A glutamate on a surface helix of bacterial rhodanese, a sulfur-transferring enzyme, set a negative charge beside a patch of aliphatic and amide side chains. This was the site faced by a 66-residue helical minibinder. All structures and binding effects described here were computed, and none was tested by experiment.

Target sequence: MASTWHEQQERREMTAPDDRPINEDWERRPSDVARKLAAGDDFVLIDCRRPDELEIASLPWNEHVPLQELSSQLEKLAPYEDDEVIVYCHHGVRSLNFVAILREAGFENAWSMAGGIDRWSQQIDDSIPTY

Starting binder: QSDRERAEEILEKIREALENDDAEASVNAAAEMARLVRETKGSKEIVEIARKGLELMLEAFDRRGL

Folding the sequences together gives this model.
């Protein structure tokens, strides 16, 4: 018979498409990023996760800069100041802070991918493992 | 005030902002630190203090971002 109400609620939340609102001033949707990748659009994708997380899965990033290394890597990122830059992490929290720091440093076209690679796994490509 | 002293003050702003759950203040202080790193042309001493600040932020995210 049907599972408990609580279990049904959890399953619905786990399998439902993620239509949560995003902060349009700071974020790009995973679907927007996927469209840009498929079209070959000119943008820079930064993975700001720890190195060990890359072993699990990754998107086709252009630069890997863990958040704690941002200060030491700013000079290497300077050539991208005028580019569209999209940053992602696991859940979108680290990358949102990464972007806020980038914008204060002069990267006016920097964005965080909402929900990170976890939401990407749910919405775009379910072959990417969650963790 | 020396560059090191400025960096340590900014690091303390980060700690205080995180303790107070003030996300805006912590991001602003981290951005201030990033500017100092640039002003000092990536001085190893300043970069290491900046790294400590970002590590504090990561630790706070880990406690909450689960």
């Amino acid at each position: 018979m049907a599972s408990t109400w609580h279990e049904q609620q959890e399953r619905r939340e786990m399998t439902a498409p993620d239509d949560r609102p995003i902060n349009e001033d700071w974020e790009r949707r995973p679907s927007d990023v996927a469209r840009k990748l498929a079209a070959g659009d000119d943008f820079v994708l930064i993975d700001c996760r720890r190195p060990d997380e890359l072993e699990i899965a990754s998107l086709p990033w252009n630069e890997h800069v863990p958040l704690q290394e941002l200060s030491s890597q700013l000079e290497k990122l300077a050539p991208y100041e005028d580019d569209e830059v999209i940053v992602y992490c696991h859940h979108g929290v680290r990358s949102l802070n990464f972007v806020a720091i980038l914008r204060e440093a002069g990267f006016e076209n920097a964005w965080s991918m909402a929900g990170g690679i976890d939401r990407w796994s749910q919405q775009i490509d379910d072959s990417i493992p969650t963790y | 005030q020396s560059d090191r002293e400025r960096a340590e003050e900014i690091l303390e702003k980060i700690r205080e902002a995180l303790e107070n759950d003030d996300a805006e203040a912590s991001v602003n202080a981290a951005a201030e630190m990033a500017r100092l790193v640039r002003e000092t042309k990536g001085s190893k001493e300043i970069v290491e203090i900046a790294r400590k600040g970002l590590e504090l932020m990561l630790e706070a995210f880990d406690r909450r971002g689960l």

The binder's second helix met target Ala100, Ile101 and that glutamate, Glu104, while its third helix lay against target Leu67, Gln68, Val93, Arg94 and Asn97. Each step began from the best design so far, and only predicted improvements were carried forward.

## Step 1: Positions 27 and 58

Compared with the starting design, the binder carrying Val27 to Ile and Leu58 to Phe showed essentially no change in predicted affinity. As the binder shifted, residue 27 moved from target Ala100 to Trp26 and Leu96, and residue 58 traded target Leu67 and Arg94 for Arg50 while keeping Gln68. Neither replacement was retained.

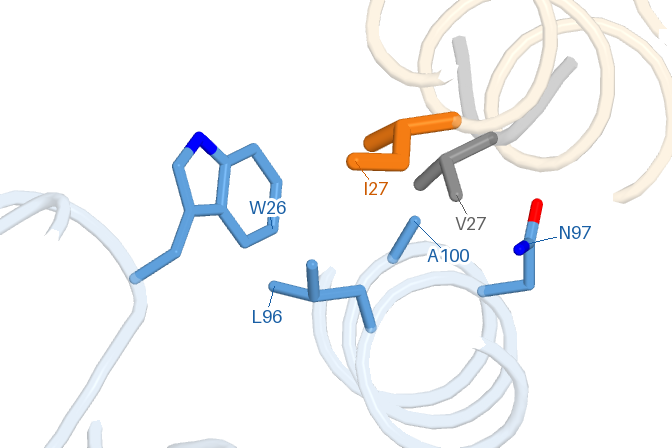
Val27 to Ile, with the old side chain gray, the new one orange, and target Trp26, Leu96, Asn97 and Ala100 blue. Here and below, any dashes link polar atoms that lie close in one sampled model; the text goes by what most predictions agree on, which may be fewer bonds.

## Step 2: Position 38

Arg38 to Met was modeled next and appeared to impair binding severely. The arginine, on the second helix, had hydrogen-bonded to the backbone of target Ala105. Methionine's side chain cannot donate such a bond, and the variant could not be placed reliably.

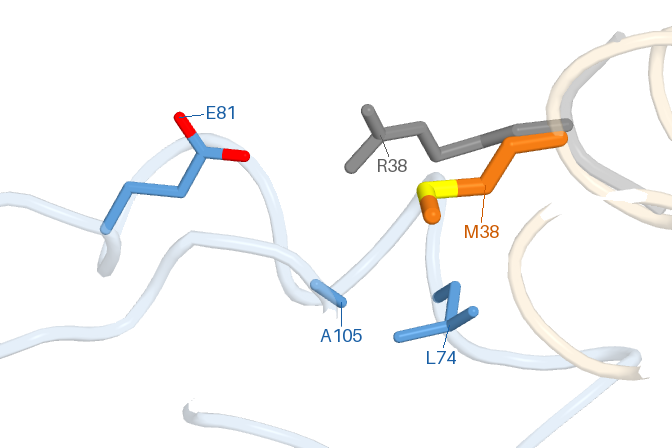
Arg38 to Met beside target Leu74, Glu81 and Ala105.

## Step 3: Position 30

Swapped into the starting design, Ala30 to Trp sharply weakened predicted binding. Alanine had rested against target Ile101, probably leaving too little room for an indole ring, and no convincing complex emerged.

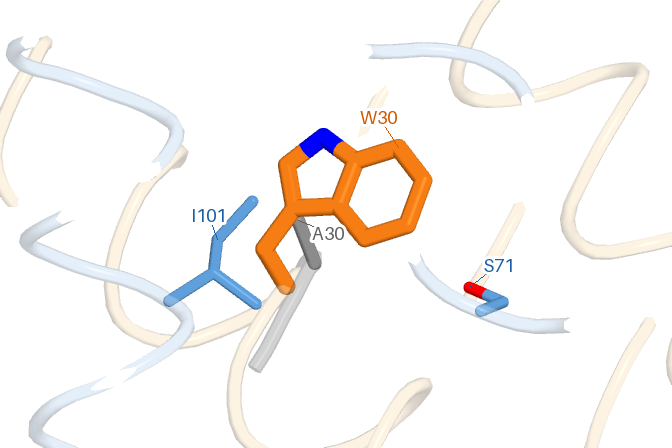
Ala30 to Trp with target Ser71 and Ile101.

## Step 4: Position 38

Relative to the starting design, the binder carrying Arg38 to Asp lost predicted affinity. It docked differently, exchanging the bond to target Ala105 for one to His90 and bringing the aspartate near the like charge of target Glu53.

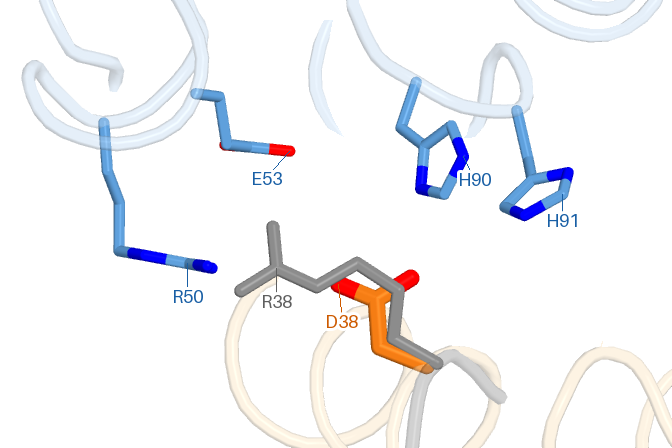
Arg38 to Asp with target Arg50, Glu53, His90 and His91.

## Step 5: Positions 28 and 30

Modeled together, Asn28 to Lys and Ala30 to Gly appeared to leave binding about the same. Asn28 had only grazed target Glu104, and lysine found no lasting partner. Glycine nearly lost touch with target Ile101, and binder Met57 left target Asn97. The pair was set aside.

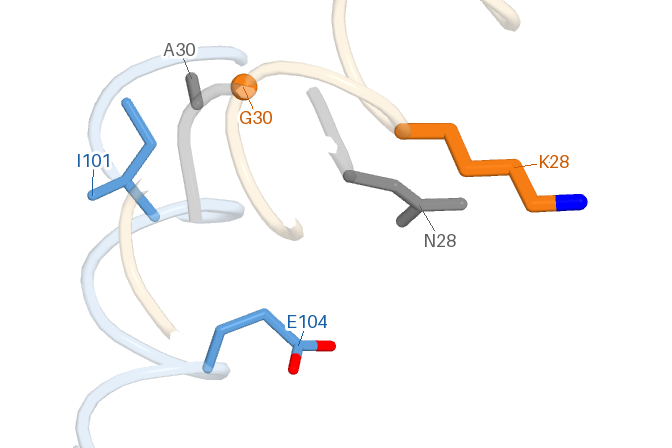
Asn28 to Lys and Ala30 to Gly near target Ile101 and Glu104.

## Step 6: Positions 55 and 58

Introduced into the third helix, Glu55 to Ala and Leu58 to Lys impaired predicted binding. Alanine kept little of the glutamate's contact with target Gln68. Lysine reached Gln68 but gave up target Leu67 and Arg94, and the binder shifted. Either replacement could have been responsible.

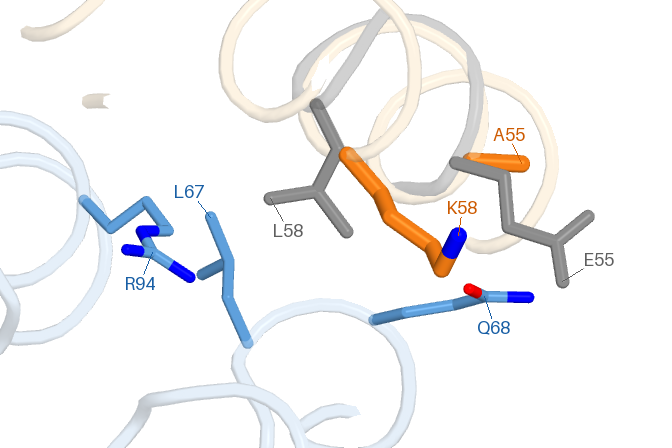
Glu55 to Ala and Leu58 to Lys with target Leu67, Gln68 and Arg94.

## Step 7: Positions 51 and 57

Against the starting design, the binder carrying Arg51 to Leu and Met57 to Tyr showed a large predicted loss of affinity. Arg51 had brushed target Gln68 and Glu69, and Met57 had leaned on target Asn97. A rigid ring may have fitted less easily than flexible methionine, but the paired change gave no dependable structure to judge by.

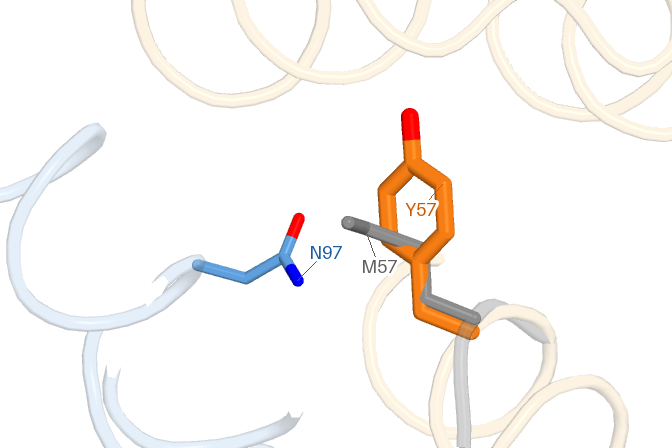
Met57 to Tyr beside target Asn97.

## Step 8: Positions 55 and 61

The next model combined Glu55 to Leu with Phe61 to His, and binding appeared weaker. Leucine preserved the contact with target Gln68, whereas histidine kept only target Val93, losing Arg94 and Asn97. The smaller, more polar ring was a plausible cause, although it was not examined alone.

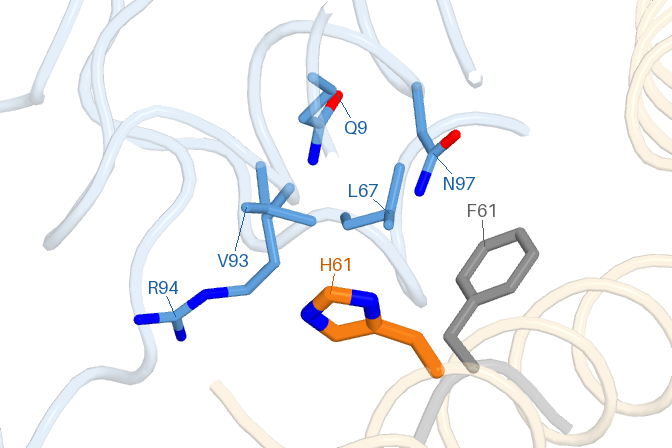
Phe61 to His with target Leu67, Val93, Arg94 and Asn97.

## Step 9: Position 58

Placed in the starting design, Leu58 to Tyr greatly reduced expected binding. Leucine had fitted among target Leu67, Gln68 and Arg94, but the variant found no credible position. Since phenylalanine had been tolerated alongside Ile27, ring size alone seemed an insufficient explanation.

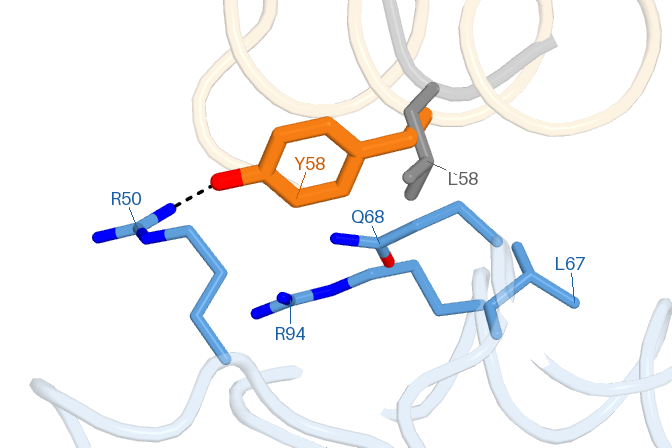
Leu58 to Tyr among target Arg50, Leu67, Gln68 and Arg94.

## Step 10: Positions 31 and 55

The binder carrying Ala31 to Ile and Glu55 to Gln fell far below the starting design in predicted affinity. The original residues had touched target Glu104 and Gln68, respectively, and the variant's placement was uncertain. Branched isoleucine may have crowded the interface, though its effect could not be separated from the glutamine's.

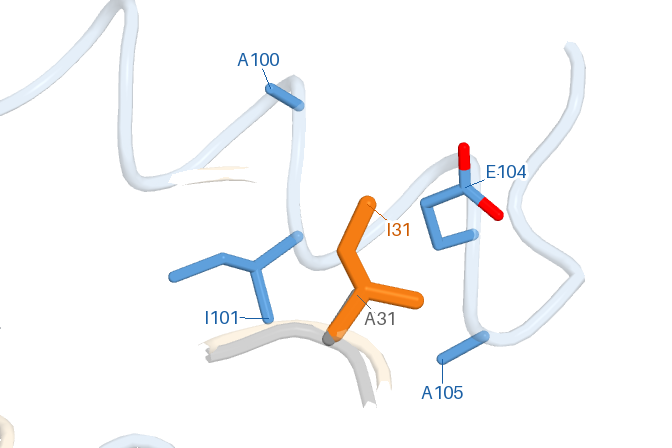
Ala31 to Ile with target Ala100, Ile101, Glu104 and Ala105.

## Step 11: Position 26

When Ser26 to Leu was modeled, it appeared to enhance binding. Serine had lacked a steady partner, whereas the longer leucine reached from the second helix to target Asn97, presumably burying more surface. Binder Ala34 gained a contact with target Glu104, and binder Arg38 a salt bridge to it, although binder Phe61 left target Asn97. Leu26 was carried forward.

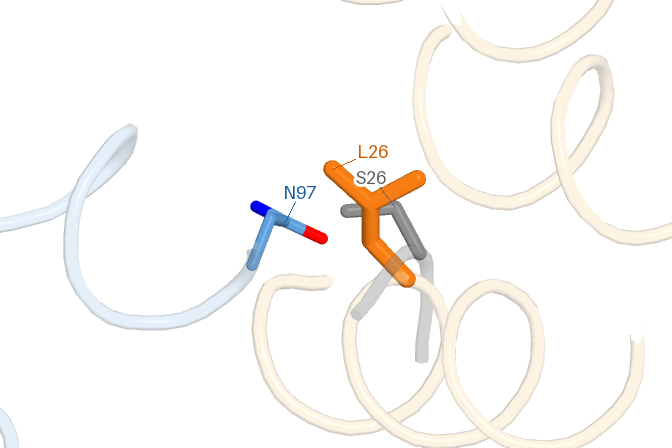
Ser26 to Leu beside target Asn97.

## Step 12: Position 58

Swapped into the Leu26 design, Leu58 to Gln strongly boosted predicted binding. Glutamine kept target Gln68 and released Leu67, which binder Met57 took up, while binder Val47 and Leu54 gained target Ser71. A flexible, neutral amide may have suited this polar neighborhood and let the third helix settle. Gln58 was retained.

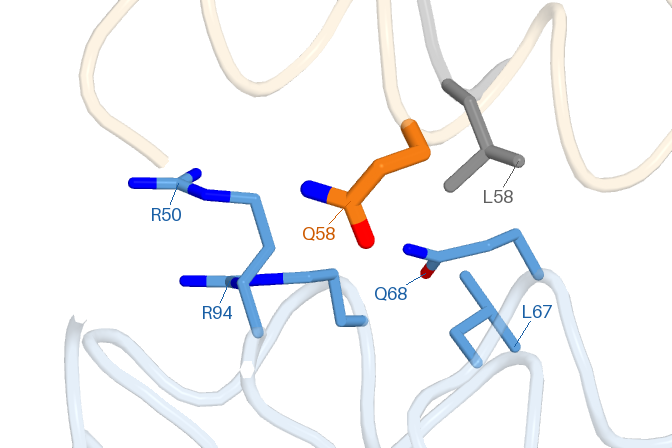
Leu58 to Gln among target Arg50, Leu67, Gln68 and Arg94.

## Step 13: Position 26

Compared with the best design so far, the binder carrying Leu26 to Phe showed a steep drop in predicted affinity. Where leucine had pressed against target Asn97, the ring only skimmed Asn97 and Ile101. The binder shifted, and its Ala34 and Arg35 lost their packing against target Glu104, suggesting that the ring displaced the helix.

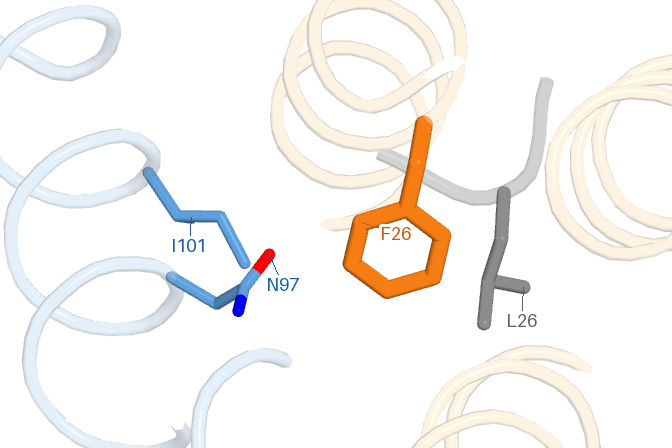
Leu26 to Phe with target Asn97 and Ile101.

## Step 14: Position 61

In the model, Phe61 to Leu appeared to weaken binding greatly. Leucine retained target Val93 and Arg94 but not Leu67, and the shifted binder lost a hydrogen bond from its Gly65 backbone to target His91. Together with the histidine variant, this suggested a need for a large nonpolar ring.

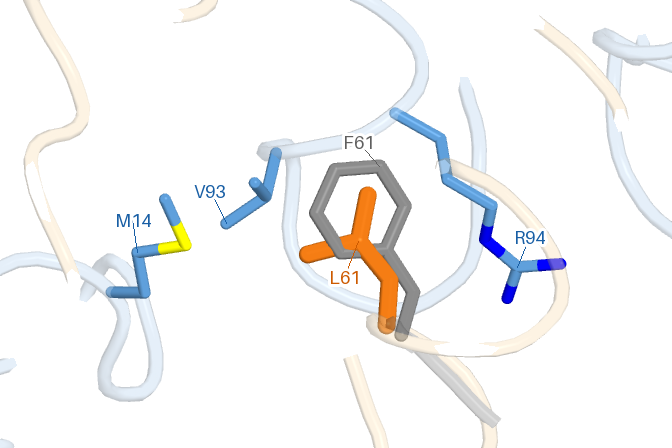
Phe61 to Leu with target Met14, Val93 and Arg94.

## Step 15: Positions 34 and 51

Introduced together, Ala34 to Gly and Arg51 to Lys severely impaired predicted binding. Alanine had lain against target Ile101 and Glu104, and arginine had lightly touched target Gln68 and Ser71. Neither new residue held a contact, and the binder moved, losing the hydrogen bond from its Arg38 to the target Glu104 backbone.

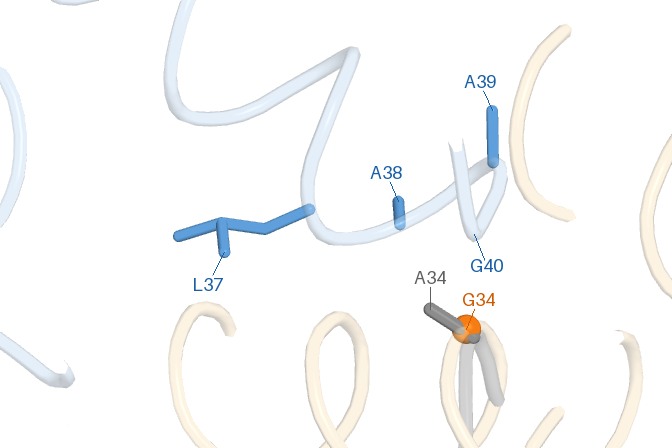
Ala34 to Gly with target Leu37, Ala38, Ala39 and Gly40.

## Step 16: Positions 34 and 50

Relative to the best design so far, the binder carrying Ala34 to Gly and Ala50 to Leu gained predicted affinity. Glycine loosened the contact with target Ile101 and Glu104, and leucine, like alanine before it, only grazed target Ser71. These contacts did not explain the gain. It may have arisen nearby, where binder Ala30, Met33 and Val37 newly met target Asn97, Ile101 and Leu74, respectively. Both replacements were kept, their separate contributions unknown.

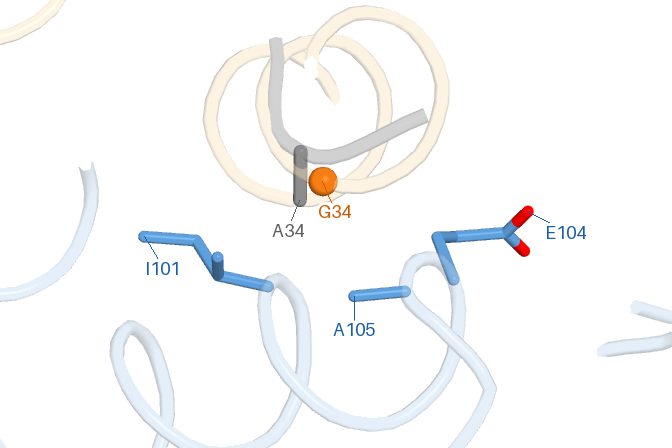
Ala34 to Gly with target Ile101, Glu104 and Ala105.

## Step 17: Position 35

The charge reversal Arg35 to Glu was then modeled and appeared to damage binding badly. Arginine had lain along target Glu104 and formed a salt bridge with it. A second carboxylate would probably be repelled there, and no trustworthy complex was obtained.

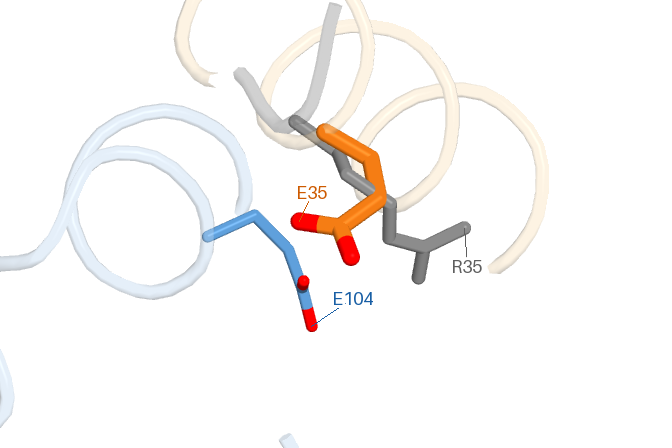
Arg35 to Glu beside target Glu104.

## Step 18: Position 66

Placed at the binder's C terminus, Leu66 to Tyr did not appreciably alter predicted binding. Both residues touched target Val93 and hydrogen-bonded to target Arg94 through their own backbone, an interaction that requires no particular side chain. Leucine stayed.

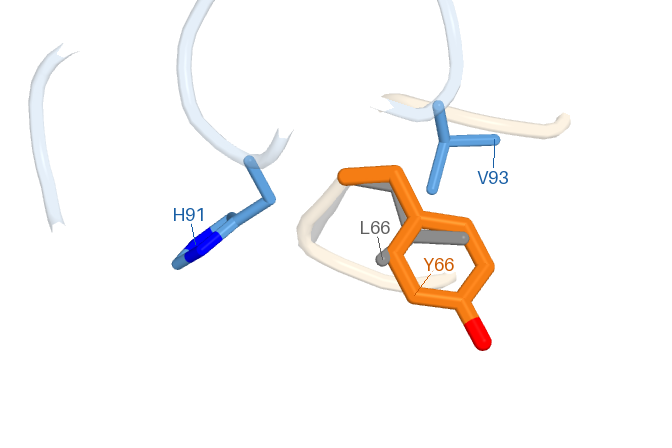
Leu66 to Tyr with target His91 and Val93.

## Step 19: Position 38

Compared with the best design so far, the binder carrying Arg38 to Gln showed a large loss of predicted affinity. Arginine had rested on target Ala105, and the variant could not be positioned with confidence. Like methionine and aspartate, glutamine lacks arginine's reach and positive charge, either of which may have mattered.

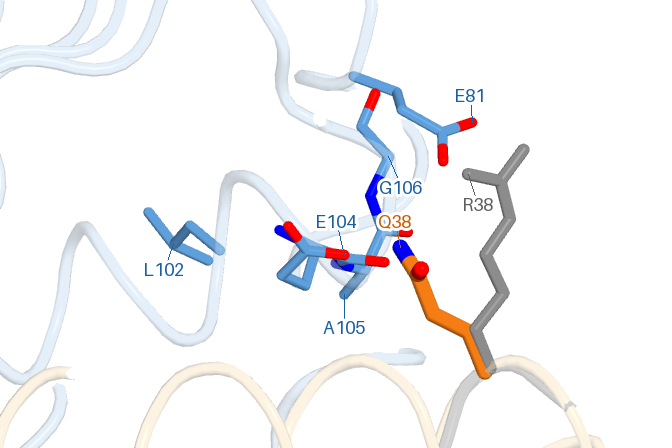
Arg38 to Gln with target Glu81, Glu104 and Ala105.

## The resulting interface

The best design overall came from step 16. It carried Ser26 to Leu, Ala34 to Gly, Ala50 to Leu and Leu58 to Gln, had a confidently modeled interface, and was predicted to bind far better than the starting design.

Final binder: QSDRERAEEILEKIREALENDDAEALVNAAAEMGRLVRETKGSKEIVEILRKGLELMQEAFDRRGL

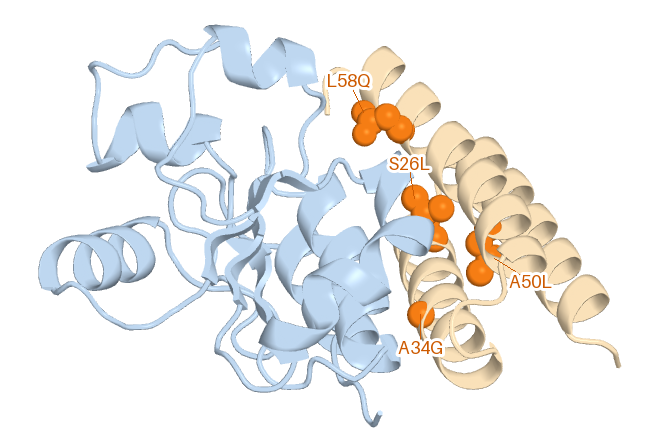
The whole final complex, with the target pale blue, the binder pale orange and the replaced side chains as orange spheres.

On the binder's second helix, the predictions favored leucine at 26 against target Asn97, a small residue at 30 against target Ile101, and arginines at 35 and 38 facing target Glu104 and Ala105. Glycine at 34 was favored only in company with leucine at 50. On the third helix, they favored neutral glutamine at 58 beside target Gln68 and phenylalanine at 61 across target Leu67, Val93 and Arg94. Binder Leu54 and Met57 added nonpolar cover for target Leu67, and binder Asp62 formed a salt bridge with target Arg50, although none of the three was varied alone.

The predictions argued against aromatic bulk at binder positions 26 and 30, tyrosine at 58, a smaller side chain at 61, an acid at 35, and every replacement tried for Arg38.